User: The target is an ASCH domain-containing protein from Actinomycetes: MLIRPTELDALVSGDIDLAFRRWDRPRLRVGTRMRTKVGLVEVTEVETVPLRSITARDAHRAGAATRADLLGRLADHPERPVFRIGLRFAGADPRIALRQDAALTEDERSTLLARLDR

The starting nanobody is: QVQLQESGGGLVQAGGSLRLSCAASGSTVGLIGNGWYRQAPGKQRELLASIYIDGSTKYADSVKDRFTISRDNAKNTVYLQINSLKPEDTAVYYCNSDRLLLLSGGEDYWGQGTQVTVSS

Co-folded model of the target and the binder:
């Protein structure tokens, strides 16, 4: 997932918790945890919605300044349904912390990372 | 800035098998929703299979017991194993991915396609 740095901070704070997409099919599943630079982001909702149901508050929750800005980004492929995607910060990524922990030996680090990957 | 490249197509006799590959290169961070489609001449493009980040899969009913999607994350490659091929499977096969940006409608990435031709 590619997220701008200010959007990542807003995900951590909870100020951003939505994304909107024009998709021909679902591309994410509810419950998926995606690794990002700030940690894990969980998908909480994947649903089709009518374009008219998107509010100015929804646009702000998706990091858009206005409803019009968000709708302009959804103008391509009007034949595709609009997907509403819920997102939430789901904590630090322990793999990032383990790789950066200078107190661990390489053997200890490798062992802990292998257990997390299982 | 993302390139998807399909390979593995060709001519095969009915009942045969092929393994299609979709290699991703360039800026591959954040790619989601890997899927395989096909399009026969004069037909609409048809979704065949999807693989999600968690490794779960979904298949079209028309191919469910014959096709298998899989992924090798180390190689940035998604595969479609296509078995028990029939002449009606003749088509160009495409792979597809998306990149999730919070403020955008997203952009699909498509490969150029690989031709599968099944002779009787």

Where do they meet?

Model: Nanobody CDR1, CDR2 and nearby framework face the target's arginine-rich stretch from Arg21 to Arg29, while CDR3 also reaches its N-terminus and the helix bearing Arg73. Numbering is sequential along each chain. Every structure and binding outcome here is computed, not measured.

User: What does p.Gly33Ser + p.Ile53Arg do? The backbone of nanobody Gly33 hydrogen-bonds to target Arg25, and Ile53 rests against target Thr32 and Met34.

Model: By the model, this variant is less likely to bind than the start. Ser33 bonds to target Arg25 and touches Arg27, but Arg53 lands near target Arg35, where repulsion may cost it.

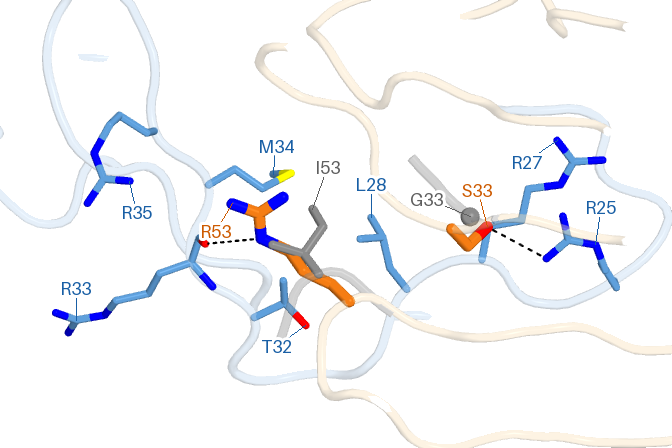
Substitutions p.Gly33Ser + p.Ile53Arg near target Arg25, Arg27 and Arg35, with old side chains gray, new ones orange and target residues blue. The close-ups each come from a single predicted structure, whose polar contacts are dashed; some don't hold up in repeat predictions, and the text doesn't count them.

User: And p.Gly35Leu + p.Leu100Glu? Gly35 grazes target Arg25; Leu100 lies against target Met1 and Arg21.

Model: Binding becomes far less likely, and the model finds no reliable pose. Crowding at 35 or lost nonpolar contact at 100 could be responsible.

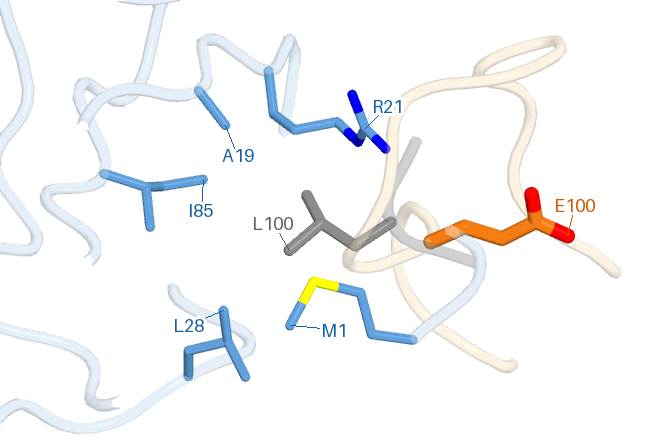
Substitution p.Leu100Glu laid onto the earlier pose, near target Met1 and Arg21.

User: What about p.Gly33Ser + p.Asn34Thr? Gly33 has that backbone bond to target Arg25, which Asn34 only brushes.

Model: This variant is more likely to bind, by the model, and becomes the current lead. Ser33 again engages target Arg25 and Arg27, and nanobody Ile32 and Asp108 gain packing against Arg27, which may explain it. Thr34 makes little contact, though neither substitution is tested alone. In hindsight, Arg53 looks like the earlier liability.

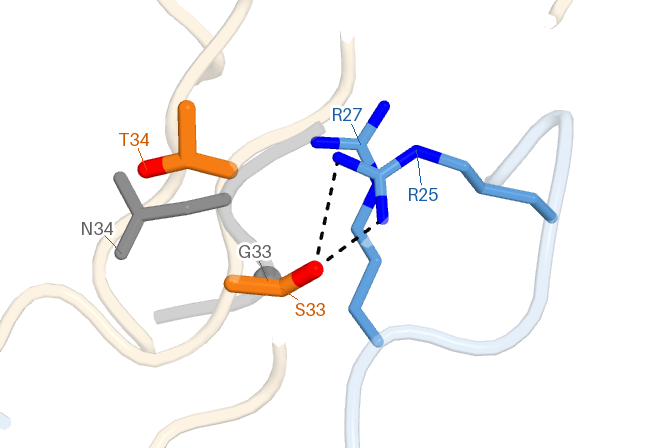
Substitutions p.Gly33Ser + p.Asn34Thr beside target Arg25 and Arg27.

User: Next is p.Gly35Arg + p.Ile53Met. Gly35 skims target Arg25, and Ile53 now only skims target Leu28, Thr32 and Met34.

Model: The model makes it far less likely to bind than the current lead, with no dependable pose. Both larger residues at 35 accompany this result, suggesting little room there.

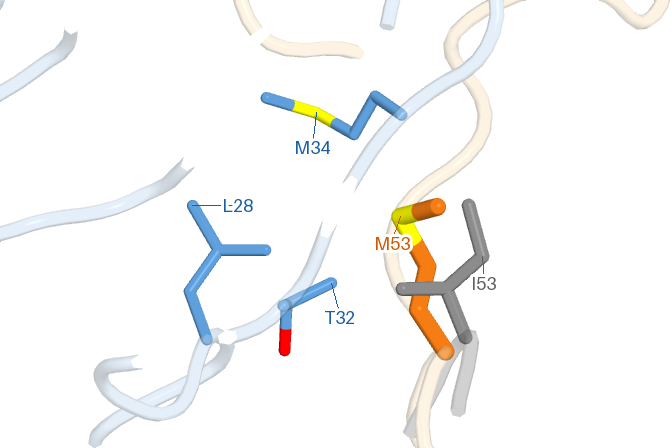
Substitution p.Ile53Met near target Leu28, Thr32 and Met34.

User: How does p.Val29Trp + p.Leu102Trp fare? Val29 hardly reaches target Met1; Leu102 contacts target Ile3, Glu7 and Leu11.

Model: It is about as likely to bind, by the model, so the current lead stays. Trp29 remains peripheral, while Trp102 meets target Arg4 and bonds to Arg21 through its backbone, apparently an even trade.

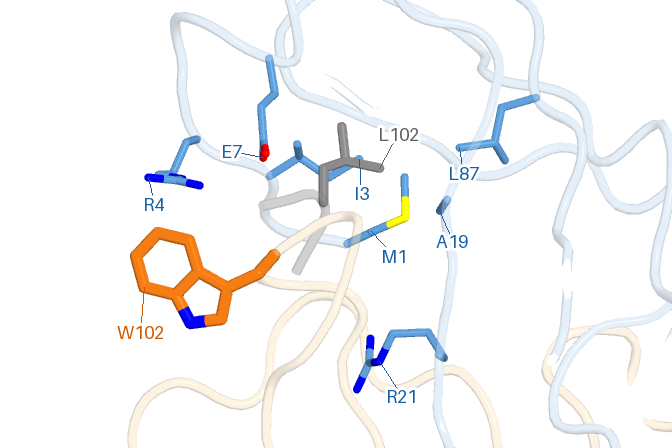
Substitution p.Leu102Trp among target Ile3, Arg4, Glu7 and Arg21.

User: And p.Val29Tyr + p.Leu101Tyr? Val29 grazes target Met1; Leu101 touches target Leu2 and makes a backbone bond to Arg21.

Model: The predicted chance of binding is essentially unchanged. Tyr101 keeps both interactions, and Tyr29 bonds to the backbone of target Arg35 without evident benefit. Both positions seem to have room for a ring.

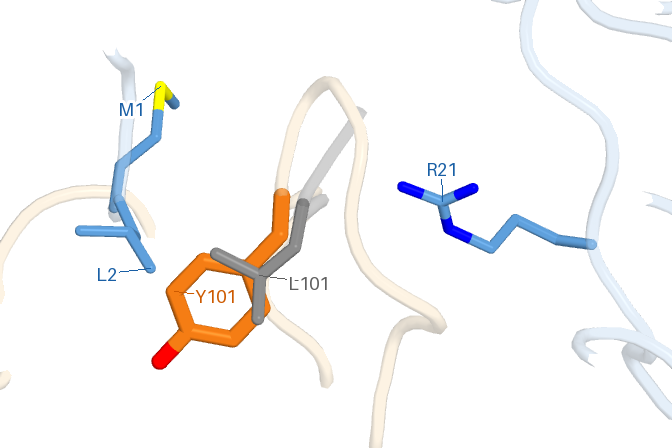
Substitution p.Leu101Tyr beside target Leu2 and Arg21.

User: Consider p.Ser33Ile + p.Leu103Phe. Ser33 engages target Arg25 and Arg27; Leu103 touches target Glu7 and Gly63, its backbone bonding to Arg73.

Model: By the model, binding is less likely. Phe103 reaches hydrophobic target residues, including Ile3, Leu11 and Leu87, but the pose moves, Ile33 has no stable partner, and nanobody Ile32 loses its packing. Disrupting CDR1 probably outweighs any gain.

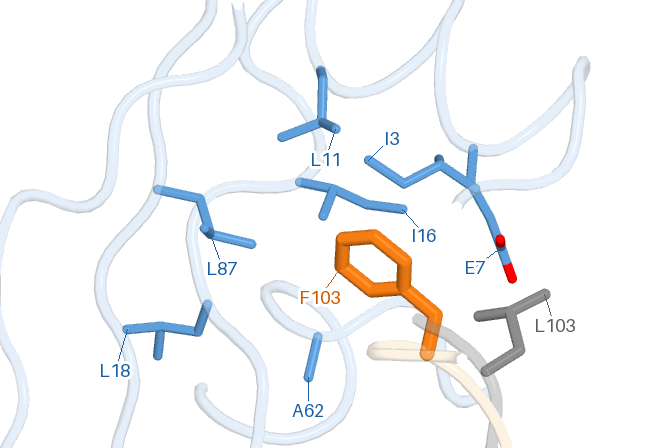
Substitution p.Leu103Phe among target Ile3, Leu11, Ile16 and Leu87.

User: What of p.Leu100Glu + p.Asp108Trp? Leu100 contacts target Met1 and Arg21; Asp108 forms salt bridges with target Arg27 and Arg80.

Model: This pair is far less likely to bind, by the model. Glu100 gains a salt bridge to target Arg21, and Trp108 lies against target Trp23, Arg27 and Arg80. Packing probably cannot replace the aspartate's charge, though Glu100 may share the blame.

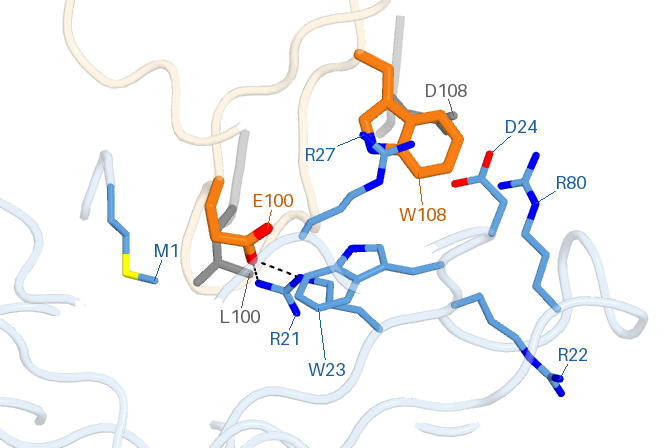
Substitutions p.Leu100Glu + p.Asp108Trp near target Arg21, Arg27 and Arg80.

User: Then p.Ile32Trp + p.Tyr52Asp? Ile32 sits against target Trp23, Arg27 and Leu28, and Tyr52 spans target Arg27 to Arg29.

Model: The model rates binding less likely. Trp32 keeps the same partners, but Asp52 hardly reaches the arginines. Their long side chains seem better served here by a broad ring than by a short acid.

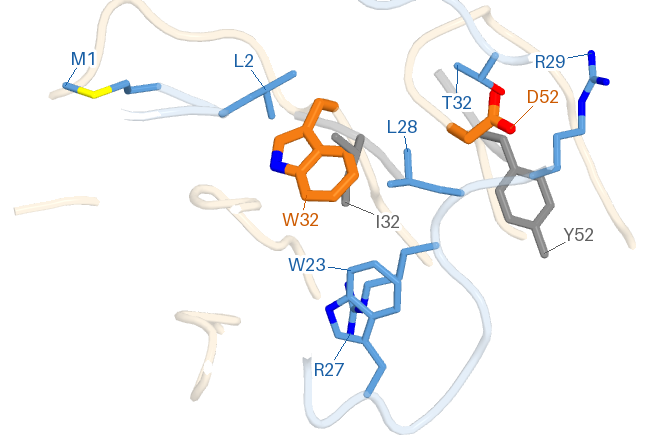
Substitutions p.Ile32Trp + p.Tyr52Asp near target Trp23, Arg27, Leu28 and Arg29.

User: How about p.Asp98Thr + p.Leu101Val? Asp98 bonds to target Trp23 and pairs with Arg27; Leu101 meets target Leu2 and Arg21.

Model: Binding is neither more nor less likely, by the model. Val101 preserves its contacts, while Thr98 merely touches target Arg27. Renewed contacts from nanobody Ser50 and Ile53 may compensate.

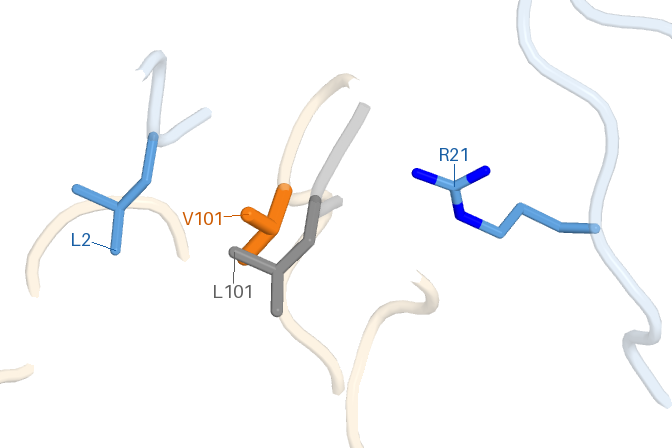
Substitution p.Leu101Val beside target Leu2 and Arg21.

User: And p.Ser104Val + p.Gly106Ala? Ser104 makes a backbone bond to target Arg21, which Gly106 just brushes.

Model: The model finds this variant more likely to bind, and it becomes the current lead. Val104 nestles against target Leu70, Arg73 and Leu74, Ala106 meets target Arg22, and nanobody Asp98 gains a salt bridge to Arg21. Covering the helix's nonpolar face plausibly helps, though the credit cannot be divided.

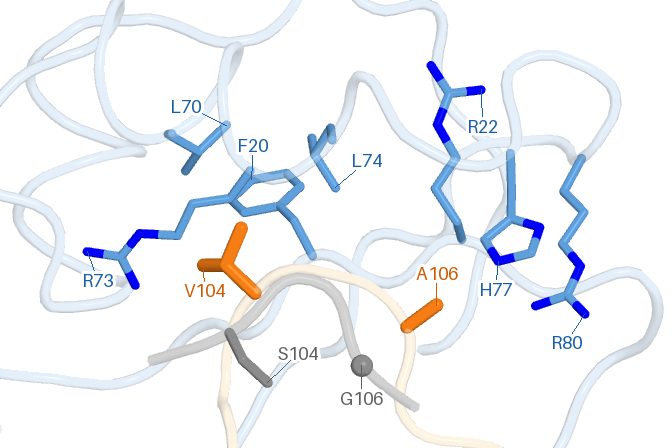
Substitutions p.Ser104Val + p.Gly106Ala near target Arg22, Leu70, Arg73 and Leu74.

User: What follows from p.Ser33Asn + p.Asp108Tyr? Ser33 engages target Arg25 and Arg27, and Asp108 bridges target Arg27 and Arg80.

Model: Against the new lead, binding is far less likely in the model. The pose changes, and Asn33 keeps serine's partners, but Tyr108 offers packing and a hydrogen bond in place of salt bridges. That again points to the charge at 108.

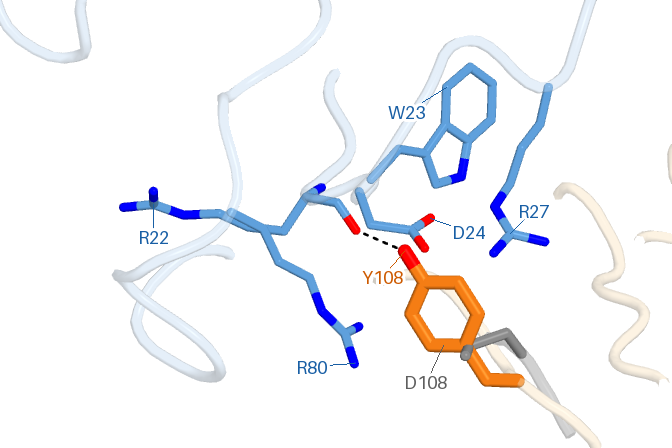
Substitution p.Asp108Tyr among target Arg22, Trp23, Arg27 and Arg80.

User: Now p.Ser33Asp + p.Asp98Glu. Ser33 contacts target Arg25 and Arg27; Asp98 contacts target Arg21, Trp23 and Arg27.

Model: It is less likely to bind, by the model, although Asp33 forms salt bridges with both its arginines and Glu98 keeps its partners. Nanobody Tyr52 loses a bond to target Pro26, and nanobody Glu107 its bridge to Arg21, but the contacts give no clear explanation.

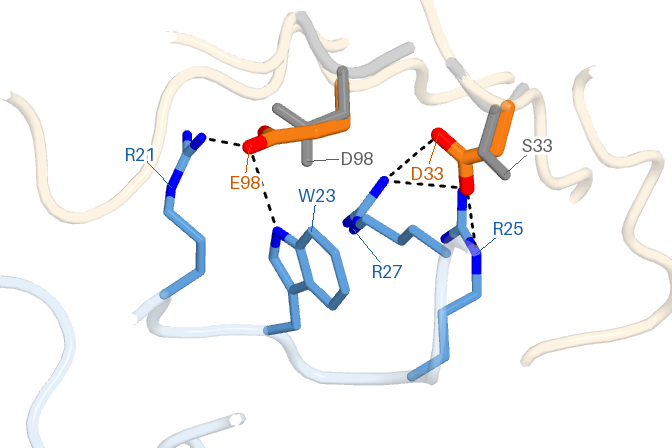
Substitutions p.Ser33Asp + p.Asp98Glu near target Arg21, Trp23, Arg25 and Arg27.

User: And p.Asp54Ser + p.Leu100Arg? Asp54 lightly touches target Arg29 and Thr32; Leu100 rests on target Arg21 and Met34.

Model: By the model, binding is far less likely, and no trustworthy pose emerges. Either charge at 100 accompanies large declines, suggesting a nonpolar preference, though losing an acid near target Arg29 could contribute.

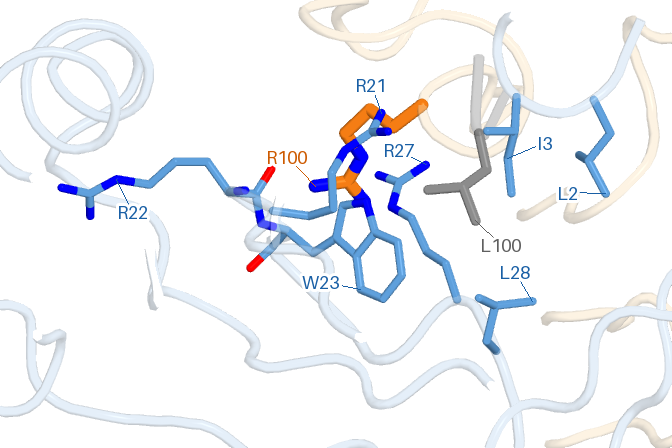
Substitution p.Leu100Arg laid onto the earlier pose, near target Arg21, Trp23 and Arg27.

User: What about p.Leu101Arg + p.Val104Arg? Leu101 contacts target Ile3, and Val104 contacts target Leu70, Arg73 and Leu74.

Model: The variant is far less likely to bind, the model indicates. In an altered pose, Arg101 sits near target Arg33 and Arg104 scarcely touches target Arg115. Repulsion and lost hydrophobic packing are plausible causes.

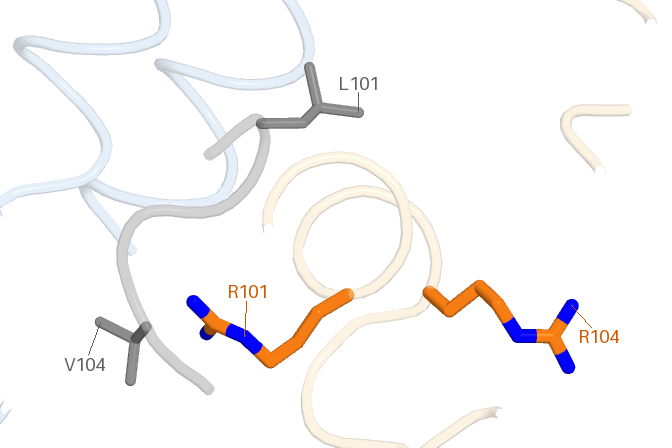
Substitutions p.Leu101Arg + p.Val104Arg with the old binder laid onto the new pose and no target residue close enough to draw.

User: And p.Val104Ala + p.Gly105Pro? Val104 lies on that same helix, and Gly105 makes backbone-to-backbone bonds with target Phe20 and Arg22.

Model: Binding is less likely, by the model. The pose is displaced, Ala104 only grazes target Arg21, and Pro105 holds no lasting contact. Alanine is probably too short, and proline lacks the backbone NH for strand-like pairing.

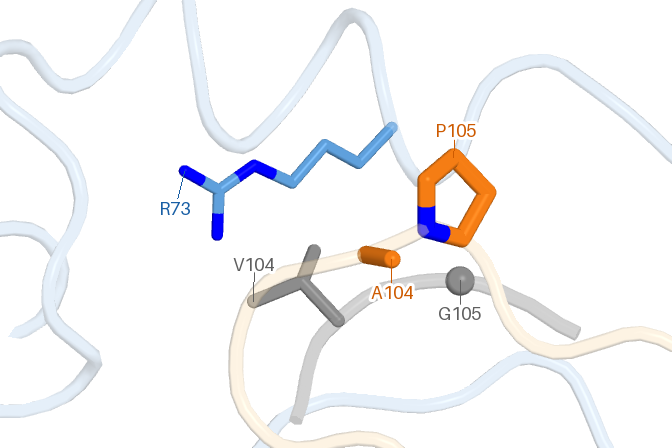
Substitutions p.Val104Ala + p.Gly105Pro near target Arg73, with the old binder laid onto the new pose.

User: Which design comes out best?

Model: The one carrying p.Gly33Ser + p.Asn34Thr + p.Ser104Val + p.Gly106Ala, which the model finds far more likely to bind than the start, with a confident interface: QVQLQESGGGLVQAGGSLRLSCAASGSTVGLISTGWYRQAPGKQRELLASIYIDGSTKYADSVKDRFTISRDNAKNTVYLQINSLKPEDTAVYYCNSDRLLLLVGAEDYWGQGTQVTVSS

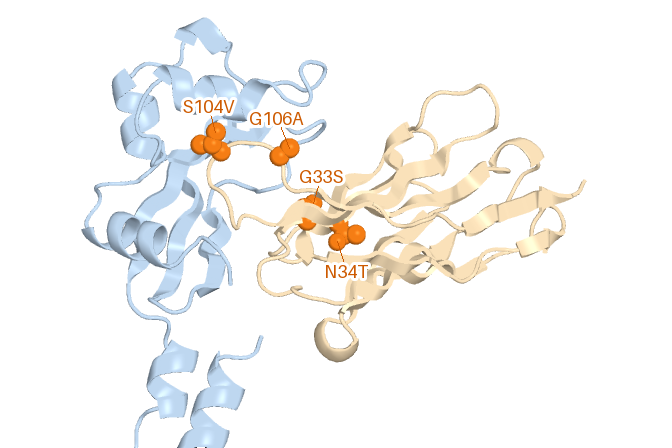
The final complex, target pale blue and nanobody pale orange, with side chains that differ from the start as orange spheres.

User: So what does this target want?

Model: The predictions favor nanobody Asp108 facing target Arg27 and Arg80, Tyr52 across target Arg27 to Arg29, and a small polar Ser33, alongside Thr34, by target Arg25. In CDR3, they favor nonpolar Leu100, Val104 against the target's Leu70 and Leu74, and small Gly105 and Ala106 along target Phe20 to Arg22. Nanobody positions 29, 101 and 102 appear tolerant of aromatics.

They disfavor added arginines, bulk at 35, charge at 100, proline at 105 and aromatics at 108, and extra acids are no sure gain. Since substitutions come in pairs, each single-position preference remains an inference.